# Reshaping an antibody against glycine cleavage system H protein

The starting design is an antibody Fv set against a largely acidic face of its target, the glycine cleavage system H protein of Devosia aurantiaca. All structures and binding outcomes here are computed, not measured.

Target sequence: MTTKFTQDHEYIRIEGSTGIVGITNYAQEQLGDIVFVELPAVGTVLKKGDEAAVVESVKAASEIYAPVSGEVVEVNSLLTDAPGTLNSDAENTGWMFKIAISEASEIEKLLDADGYAELTL

Starting design: VH: EVKLVESGGGLVKPGGSLKLSCTASGISLTHSFTSWVRQIPEKRLEWVASINPRGTTYYPDSVKGRFTISRDNVRNILYLQMSSLRSEDTALYYCARSTRLTYWGQGTLVTVSS VL: DIVMTQAAFSNPVTLGTSASISCRSTKSILEGSLFKRLYWYLQKPGQSPQLLIYQVSNRFSGVPDRFSSSGSGTDFTLRISRVEAEDVGVYYCAQSHENLYTFGGGTKLEIK

Modelled complex:
Amino acid sequence: MTTKFTQDHEYIRIEGSTGIVGITNYAQEQLGDIVFVELPAVGTVLKKGDEAAVVESVKAASEIYAPVSGEVVEVNSLLTDAPGTLNSDAENTGWMFKIAISEASEIEKLLDADGYAELTL
Amino acid sequence: EVKLVESGGGLVKPGGSLKLSCTASGISLTHSFTSWVRQIPEKRLEWVASINPRGTTYYPDSVKGRFTISRDNVRNILYLQMSSLRSEDTALYYCARSTRLTYWGQGTLVTVSS
Amino acid sequence: DIVMTQAAFSNPVTLGTSASISCRSTKSILEGSLFKRLYWYLQKPGQSPQLLIYQVSNRFSGVPDRFSSSGSGTDFTLRISRVEAEDVGVYYCAQSHENLYTFGGGTKLEIK
């Protein structure tokens, strides 16, 4: 089980051919209190870098970009009713959507944990 | 290919009203953060409205109470309803998409003149 | 009500040399801001603005690496190494604290 990161503070946790996408704990700290999440529709086909979701905190709205290309196969509907889950547990129960990865070579271009840690210094 | 197209500009007298439209292809305006930005000739850009996915709207004081941004999610159309127009509202009006204002249209000209 | 200030002109530059464009805000936009919401746009003659830089220093997709940007607090600089003829236009800085955008007045880059 491998977790990779983007420059836009998304994570993707790889489970076979499926990626579980969300925002990092650093991102939710910088956002502050999250009041709204707009998730993608199941079946949406994304290319790497496409806008997939929108998160809004009391401070600002921010787009969540697809870390890799693929099709959305599941969304975390808990976040619609309880967006604060992103603040309390972004990297576990606060996952946002699952993507069936269509281009596995894109995973190798993402940041590993050490590379991401340097980004947040 | 993402393309945004504004329409509805024209000549209007002070105190008048006008409604601008922005259509999109290659990208959805539904459930997105979208904005109107105007450009006064030869000069600065000025943001005039935004709407977030849930429908919350944002305006600068210069247009608050006179301009209304709205979105038709079914037809994928962004609107700007302008009323009580003044000569200083004369500008080229762009629609733009995302919080980074990543995609812009070509603009529609609004001229407010007696 | 954060004002962004730019000089209206840069000094005309010789092709292949470097240019710098400064932007100053009346209030620190990094304090309390999510992900340093500071942008740079280029408007080429007869065109719509195009995004170059977001989050102070991140190049947008397809923007050449000869464009760079840095800054902190209230002072920001866009640098263009090896200026090319197609870089001619007006460069705008902008910020979006609390979803309220303000733009600098634009700096015109000219080739001599």
């Amino acid at each position: 089980m491998t977790t990779k990161f983007t420059q836009d503070h998304e994570y993707i946790r790889i489970e076979g051919s499926t990626g579980i996408v969300g925002i990092t704990n650093y991102a939710q700290e910088q956002l502050g209190d999250i009041v709204f999440v707009e998730l993608p529709a199941v079946g949406t086909v994304l290319k790497k870098g496409d806008e997939a979701a929108v998160v809004e905190s009391v401070k600002a709205a921010s787009e969540i970009y697809a870390p890799v290309s693929g099709e959305v196969v599941e969304v975390n509907s808990l976040l619609t009713d309880a967006p604060g889950t992103l603040n309390s547990d972004a990297e576990n129960t606060g996952w946002m959507f699952k993507i069936a990865i269509s281009e596995a070579s894109e995973i190798e271009k993402l940041l590993d944990a050490d590379g991401y840690a340097e980004l947040t210094l | 290919e993402v393309k945004l197209v504004e329409s509805g500009g024209g000549l209007v007298k002070p105190g008048g009203s006008l409604k601008l439209s922005c259509t999109a292809s290659g990208i959805s305006l539904t459930h997105s953060f979208t904005s109107w930005v105007r450009q006064i000739p030869e000069k600065r850009l000025e943001w005039v409205a935004s709407i977030n996915p849930r429908g919350t709207t944002y305006y600068p004081d210069s247009v608050k109470g006179r301009f209304t941004i709205s979105r038709d999610n079914v037809r994928n159309i962004l609107y700007l309803q302008m009323s009580s127009l003044r000569s200083e509202d004369t500008a080229l009006y762009y629609c733009a998409r995302s919080t980074r204002l990543t995609y812009w249209g070509q603009g529609t000209l609004v001229t407010v003149s007696s | 009500d954060i004002v962004m200030t730019q000089a209206a002109f840069s000094n005309p530059v010789t092709l292949g040399t470097s240019a710098s464009i400064s932007c100053r805000s009346t209030k620190s936009i990094l304090e309390g801001s999510l992900f340093k919401r500071l942008y740079w746009y280029l408007q080429k003659p007869g065109q719509s603005p195009q995004l170059l830089i977001y989050q102070v220093s991140n190049r947008f997709s397809g923007v050449p690496d000869r464009f760079s940007s840095s800054g902190s607090g209230t002072d920001f600089t866009l640098r263009i190494s090896r200026v090319e003829a197609e870089d001619v236009g007006v460069y705008y800085c902008a910020q979006s604290h609390e979803n309220l955008y303000t733009f600098g007045g634009g700096t015109k880059l000219e080739i001599k």

Numbering runs sequentially along each chain. The heavy-chain loops CDR-H1 and CDR-H2 lie over target Phe36, Glu38, Val54 and Glu56, while CDR-H3 reaches Asp8, Glu51, Glu63 and Tyr65. From CDR-L1, light-chain Leu34 and Phe35 rest on the target helix carrying Gln30 and Leu31.

## Round 1

Heavy-chain arginine 54, which leans on target Phe36 from CDR-H2, changes to tyrosine. Predicted binding is much weaker, and the antibody cannot be placed reliably. An aromatic ring might seem a natural partner for phenylalanine, but arginine's positive charge probably matters more on this acidic surface.

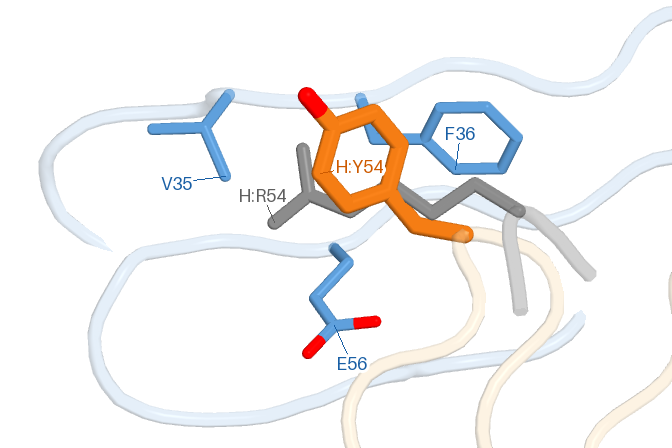
Heavy-chain arginine 54 (gray) to tyrosine (orange), with target Val35, Phe36 and Glu56 (blue). In every panel, a dashed line is a polar contact in that particular model; the discussion ignores those that don't recur across predictions.

## Round 2

The swap is heavy-chain histidine 31 to phenylalanine, in CDR-H1, where the histidine touches and hydrogen-bonds to target Glu38. The modelled interaction gets far weaker, with no dependable pose. Phenylalanine keeps a ring but has no polar group to offer the carboxylate, a likely cause.

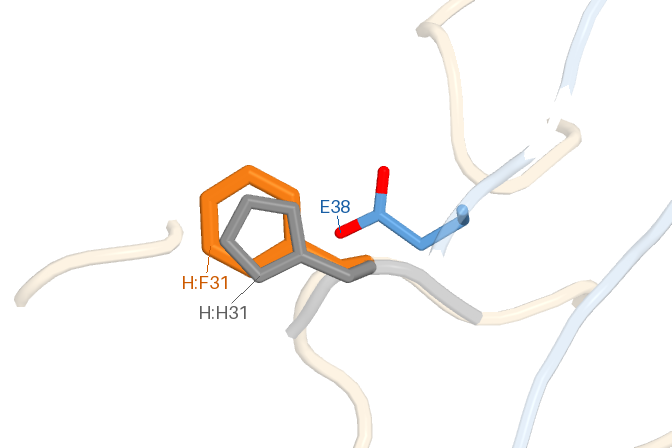
Heavy-chain histidine 31 to phenylalanine, overlaid on the earlier design's pose beside target Glu38.

## Round 3

Heavy-chain arginine 54, the neighbor of target Phe36, now goes to glutamate. Predicted binding is sharply reduced, and no trustworthy arrangement emerges. The reversed charge may be repelled by nearby target Glu56.

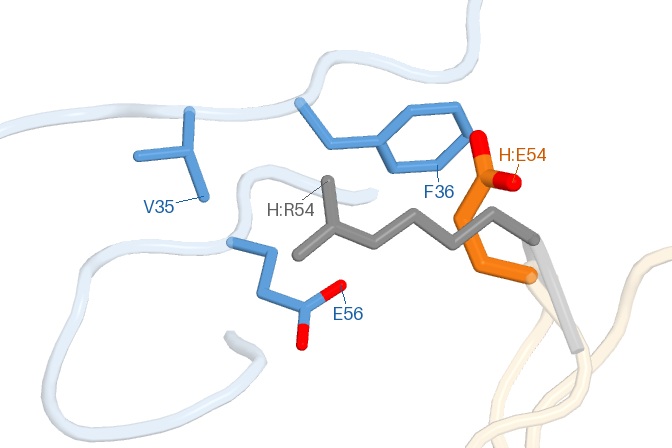
Heavy-chain arginine 54 to glutamate, with target Val35, Phe36 and Glu56.

## Round 4

In CDR-H3, heavy-chain arginine 100 changes to tyrosine. The arginine forms a salt bridge with target Asp8 and lies against Tyr65. Predicted binding is far weaker, leaving the pose uncertain. Tyrosine could supply packing, but presumably cannot make up for the charge pair.

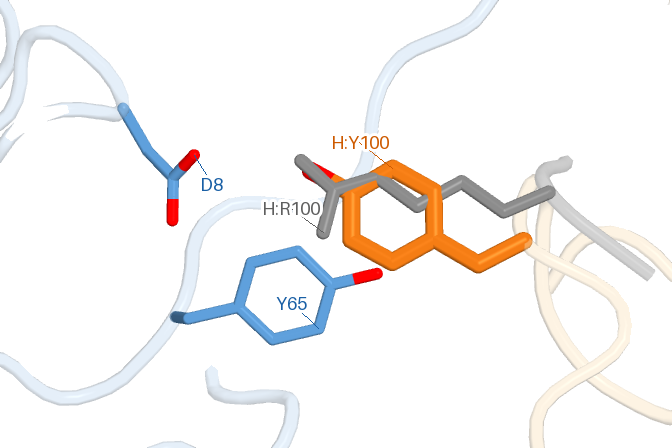
Heavy-chain arginine 100 to tyrosine, with target Asp8 and Tyr65.

## Round 5

Still on the starting design, heavy-chain serine 98 goes to asparagine. This CDR-H3 serine only grazes target Glu51 and Glu63. Predicted binding is improved, and the variant becomes the current lead.

Asparagine sits against both glutamates and hydrogen-bonds to Glu51, suggesting that its longer polar side chain spans a gap serine leaves open. Other contacts shift too: heavy-chain Arg54 now meets target Glu56, while heavy-chain Tyr58 loses its hydrogen bond to that residue.

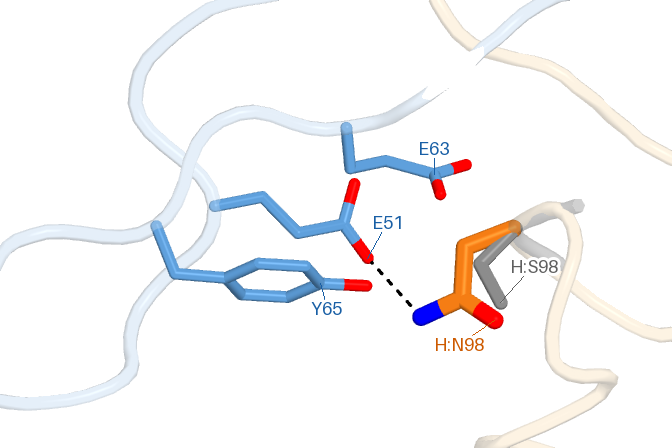
Heavy-chain serine 98 to asparagine, with target Glu51, Glu63 and Tyr65.

## Round 6

Three swaps come together: heavy-chain threonine 99 to glutamate, light-chain leucine 34 to phenylalanine and light-chain phenylalanine 35 to glycine. The threonine touches target Ala61 and hydrogen-bonds to Glu63 through both backbone and side chain. The light-chain pair covers target Gln30 and Leu31, with the leucine also reaching His9 and Ala27.

The modelled interaction gets much weaker, and no reliable pose remains. Repulsion from target Glu63 and disrupted helix packing are both plausible, but their effects cannot be separated.

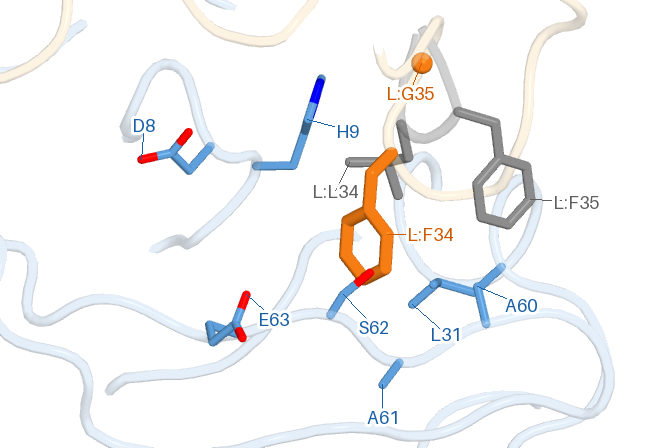
Light-chain leucine 34 to phenylalanine and phenylalanine 35 to glycine, overlaid on the earlier pose with target Asp8, His9, Leu31 and Ala60 through Glu63.

## Round 7

Light-chain glutamate 31, which brushes target Gln30 from CDR-L1, changes to arginine. Predicted binding is reduced. The arginine finds no lasting partner, and among other shifts, heavy-chain Arg54 loses the salt bridge it makes with target Glu56 in the current lead. The local contacts do not explain the result.

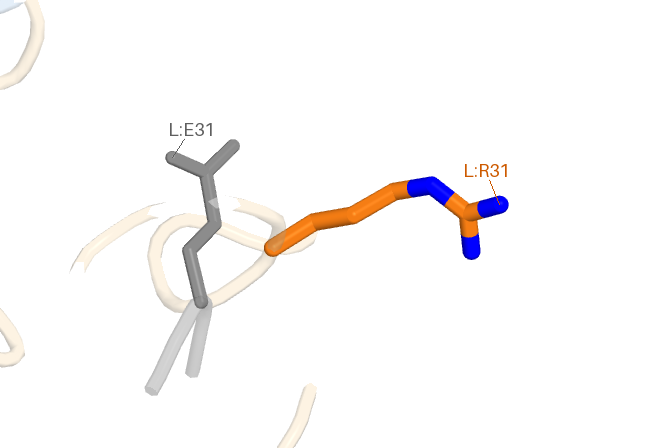
Light-chain glutamate 31 to arginine, with no target residue near enough to draw.

## Round 8

This round combines heavy-chain asparagine 52 to aspartate, heavy-chain arginine 54 to glutamate and light-chain arginine 37 to phenylalanine. The heavy-chain pair holds target Glu56 by a hydrogen bond and a salt bridge, respectively. The light-chain arginine hydrogen-bonds to target Ser62 and the Ala61 backbone.

Predicted binding is weaker than the current lead's. The aspartate puts negative charge beside target Glu56, the glutamate keeps only the Phe36 contact, and the phenylalanine rests on Ala60 without hydrogen bonds. Charge repulsion probably contributes, though no swap is isolated here.

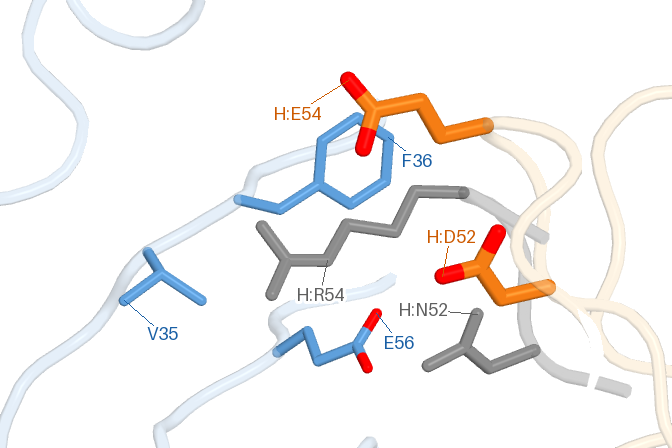
Heavy-chain arginine 54 to glutamate and asparagine 52 to aspartate, with target Val35, Phe36 and Glu56.

## Round 9

Heavy-chain arginine 97, salt-bridged to target Glu51 from CDR-H3, changes to histidine. Predicted binding is essentially unchanged, and the current lead keeps arginine. Histidine touches and hydrogen-bonds to the same glutamate, so a polar partner appears sufficient here.

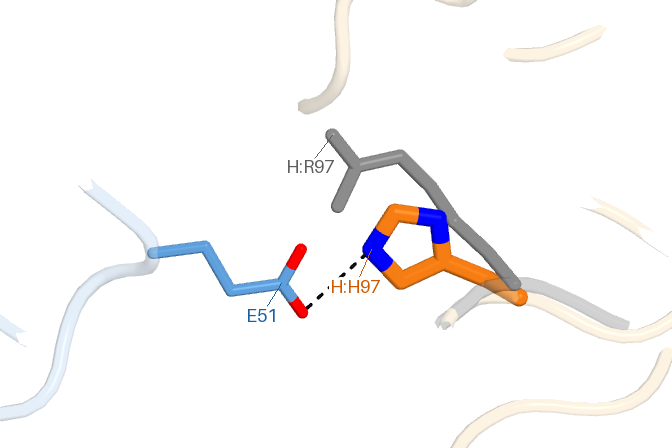
Heavy-chain arginine 97 to histidine, with target Glu51.

## Round 10

The swap is heavy-chain proline 53 to alanine, in CDR-H2, where the proline sits against target Phe36 and Val54. The modelled interaction gets stronger, making this the current lead.

Alanine retains the contact with target Phe36 and adds a backbone hydrogen bond to Glu56. Proline lacks a backbone NH, so replacing it likely frees a donor for the carboxylate. Elsewhere, heavy-chain Phe33 settles onto target Ala61, and light-chain Arg37 loses its bond to target Ser62.

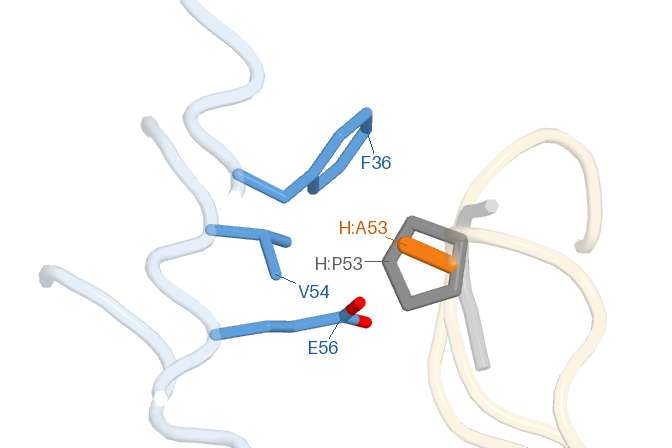
Heavy-chain proline 53 to alanine, with target Phe36, Val54 and Glu56.

## Round 11

Light-chain arginine 37, by now only skimming target Ala60, goes to lysine. Predicted binding stays about the same, and the swap is not kept. Lysine makes only faint contact with target Ala60 and Ala61, suggesting that this position contributes little in the current lead.

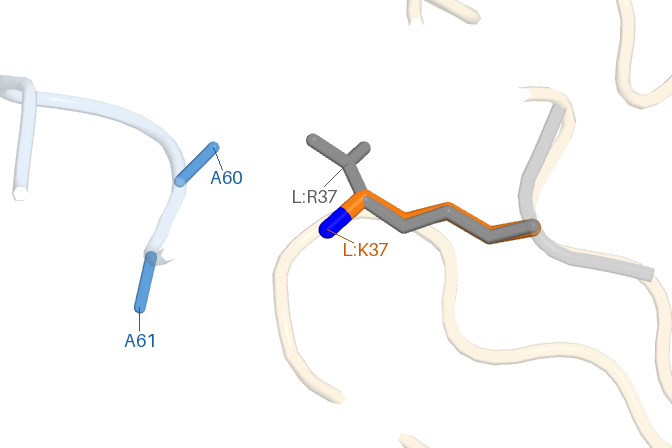
Light-chain arginine 37 to lysine, with target Ala60 and Ala61.

## Round 12

The swaps are heavy-chain asparagine 52 to leucine, light-chain phenylalanine 35 to leucine and light-chain arginine 37 to glutamate. The asparagine now touches target Glu56 without a hydrogen bond. The phenylalanine covers target Ala27, Gln30 and Leu31, and the arginine grazes Ala60.

Predicted binding is stronger, and all three enter the current lead. Heavy-chain Leu52 still touches target Glu56, light-chain Leu35 keeps only target Gln30, and light-chain Glu37 has no stable partner. These sparser contacts do not explain the gain, and no single swap can take the credit.

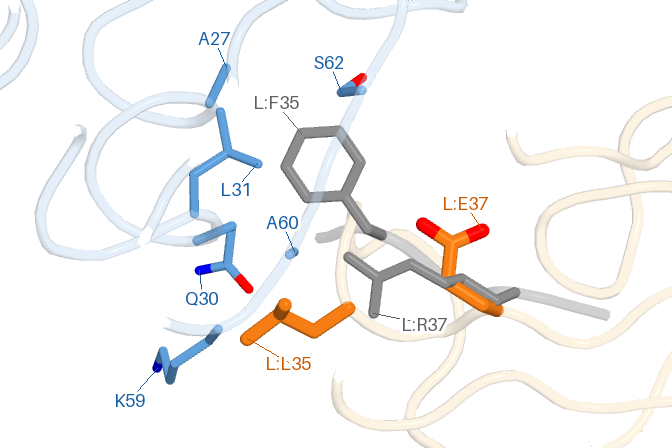
Light-chain phenylalanine 35 to leucine and arginine 37 to glutamate, with target Ala27, Gln30, Leu31, Lys59, Ala60 and Ser62.

## Round 13

Heavy-chain arginine 54 to tyrosine returns in a new setting. The arginine now lies against target Phe36 and Glu56, holding the latter by a salt bridge and a backbone hydrogen bond. Predicted binding is greatly reduced. Tyrosine preserves the Phe36 contact and the backbone bond, which points to the lost charge pairing and packing with Glu56 as the likely cause.

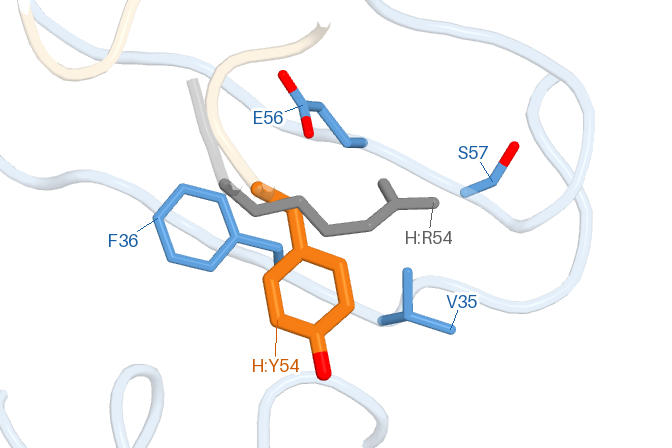
Heavy-chain arginine 54 to tyrosine, with target Val35, Phe36, Glu56 and Ser57.

## Round 14

Heavy-chain alanine 53 changes to aspartate. In the current lead, the alanine touches target Val54 and bonds through its backbone to Glu56. The modelled interaction gets far weaker. Aspartate lands near target Glu38, and heavy-chain Arg54 loses its backbone bond to target Glu56. Repulsion probably unsettles the loop.

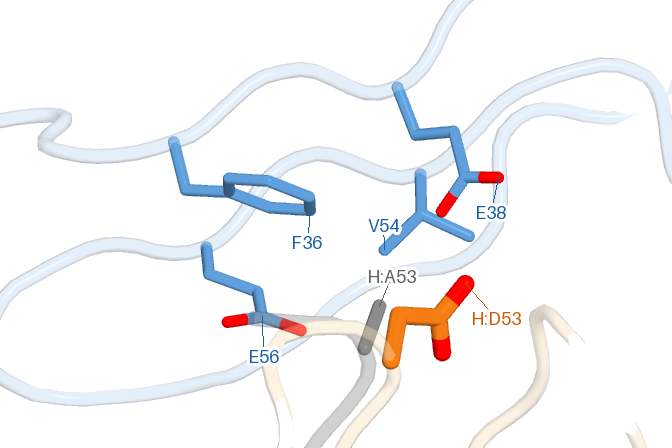
Heavy-chain alanine 53 to aspartate, with target Phe36, Glu38, Val54 and Glu56.

## The final design and what the target wants

The best design comes from round 12, with predicted binding far stronger than at the start. It carries heavy-chain Leu52, Ala53 and Asn98 with light-chain Leu35 and Glu37, and its interface is modelled with confidence.

Final design: VH: EVKLVESGGGLVKPGGSLKLSCTASGISLTHSFTSWVRQIPEKRLEWVASILARGTTYYPDSVKGRFTISRDNVRNILYLQMSSLRSEDTALYYCARNTRLTYWGQGTLVTVSS VL: DIVMTQAAFSNPVTLGTSASISCRSTKSILEGSLLKELYWYLQKPGQSPQLLIYQVSNRFSGVPDRFSSSGSGTDFTLRISRVEAEDVGVYYCAQSHENLYTFGGGTKLEIK

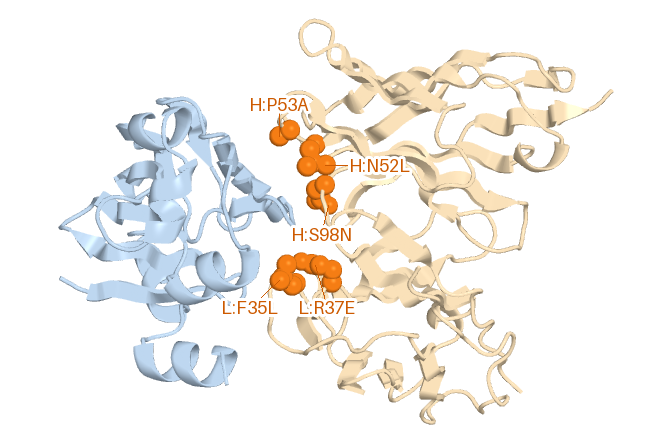
The final complex, with the target pale blue, the binder pale orange and side chains that differ from the start as orange spheres.

The predictions favor positive charges and hydrogen-bond donors placed directly against the target's carboxylates. In CDR-H2, that means arginine at heavy-chain 54 and a small residue with a free backbone NH at 53, both serving target Glu56. In CDR-H3, heavy-chain Arg100 pairs with target Asp8, while heavy-chain Asn98 and Thr99 engage target Glu51 and Glu63. Heavy-chain 97 accepts arginine or histidine, and heavy-chain 31 prefers histidine to phenylalanine. Leucines at light-chain 34 and 35 cover the target helix, although these positions are only varied alongside others.

The predictions disfavor aromatic replacements for heavy-chain Arg54 and Arg100, and acidic CDR-H2 side chains near target Glu38 or Glu56. Placement appears to count for more than net charge: an unpartnered arginine at light-chain 31 reduces predicted binding, while the final design accommodates a glutamate at light-chain 37.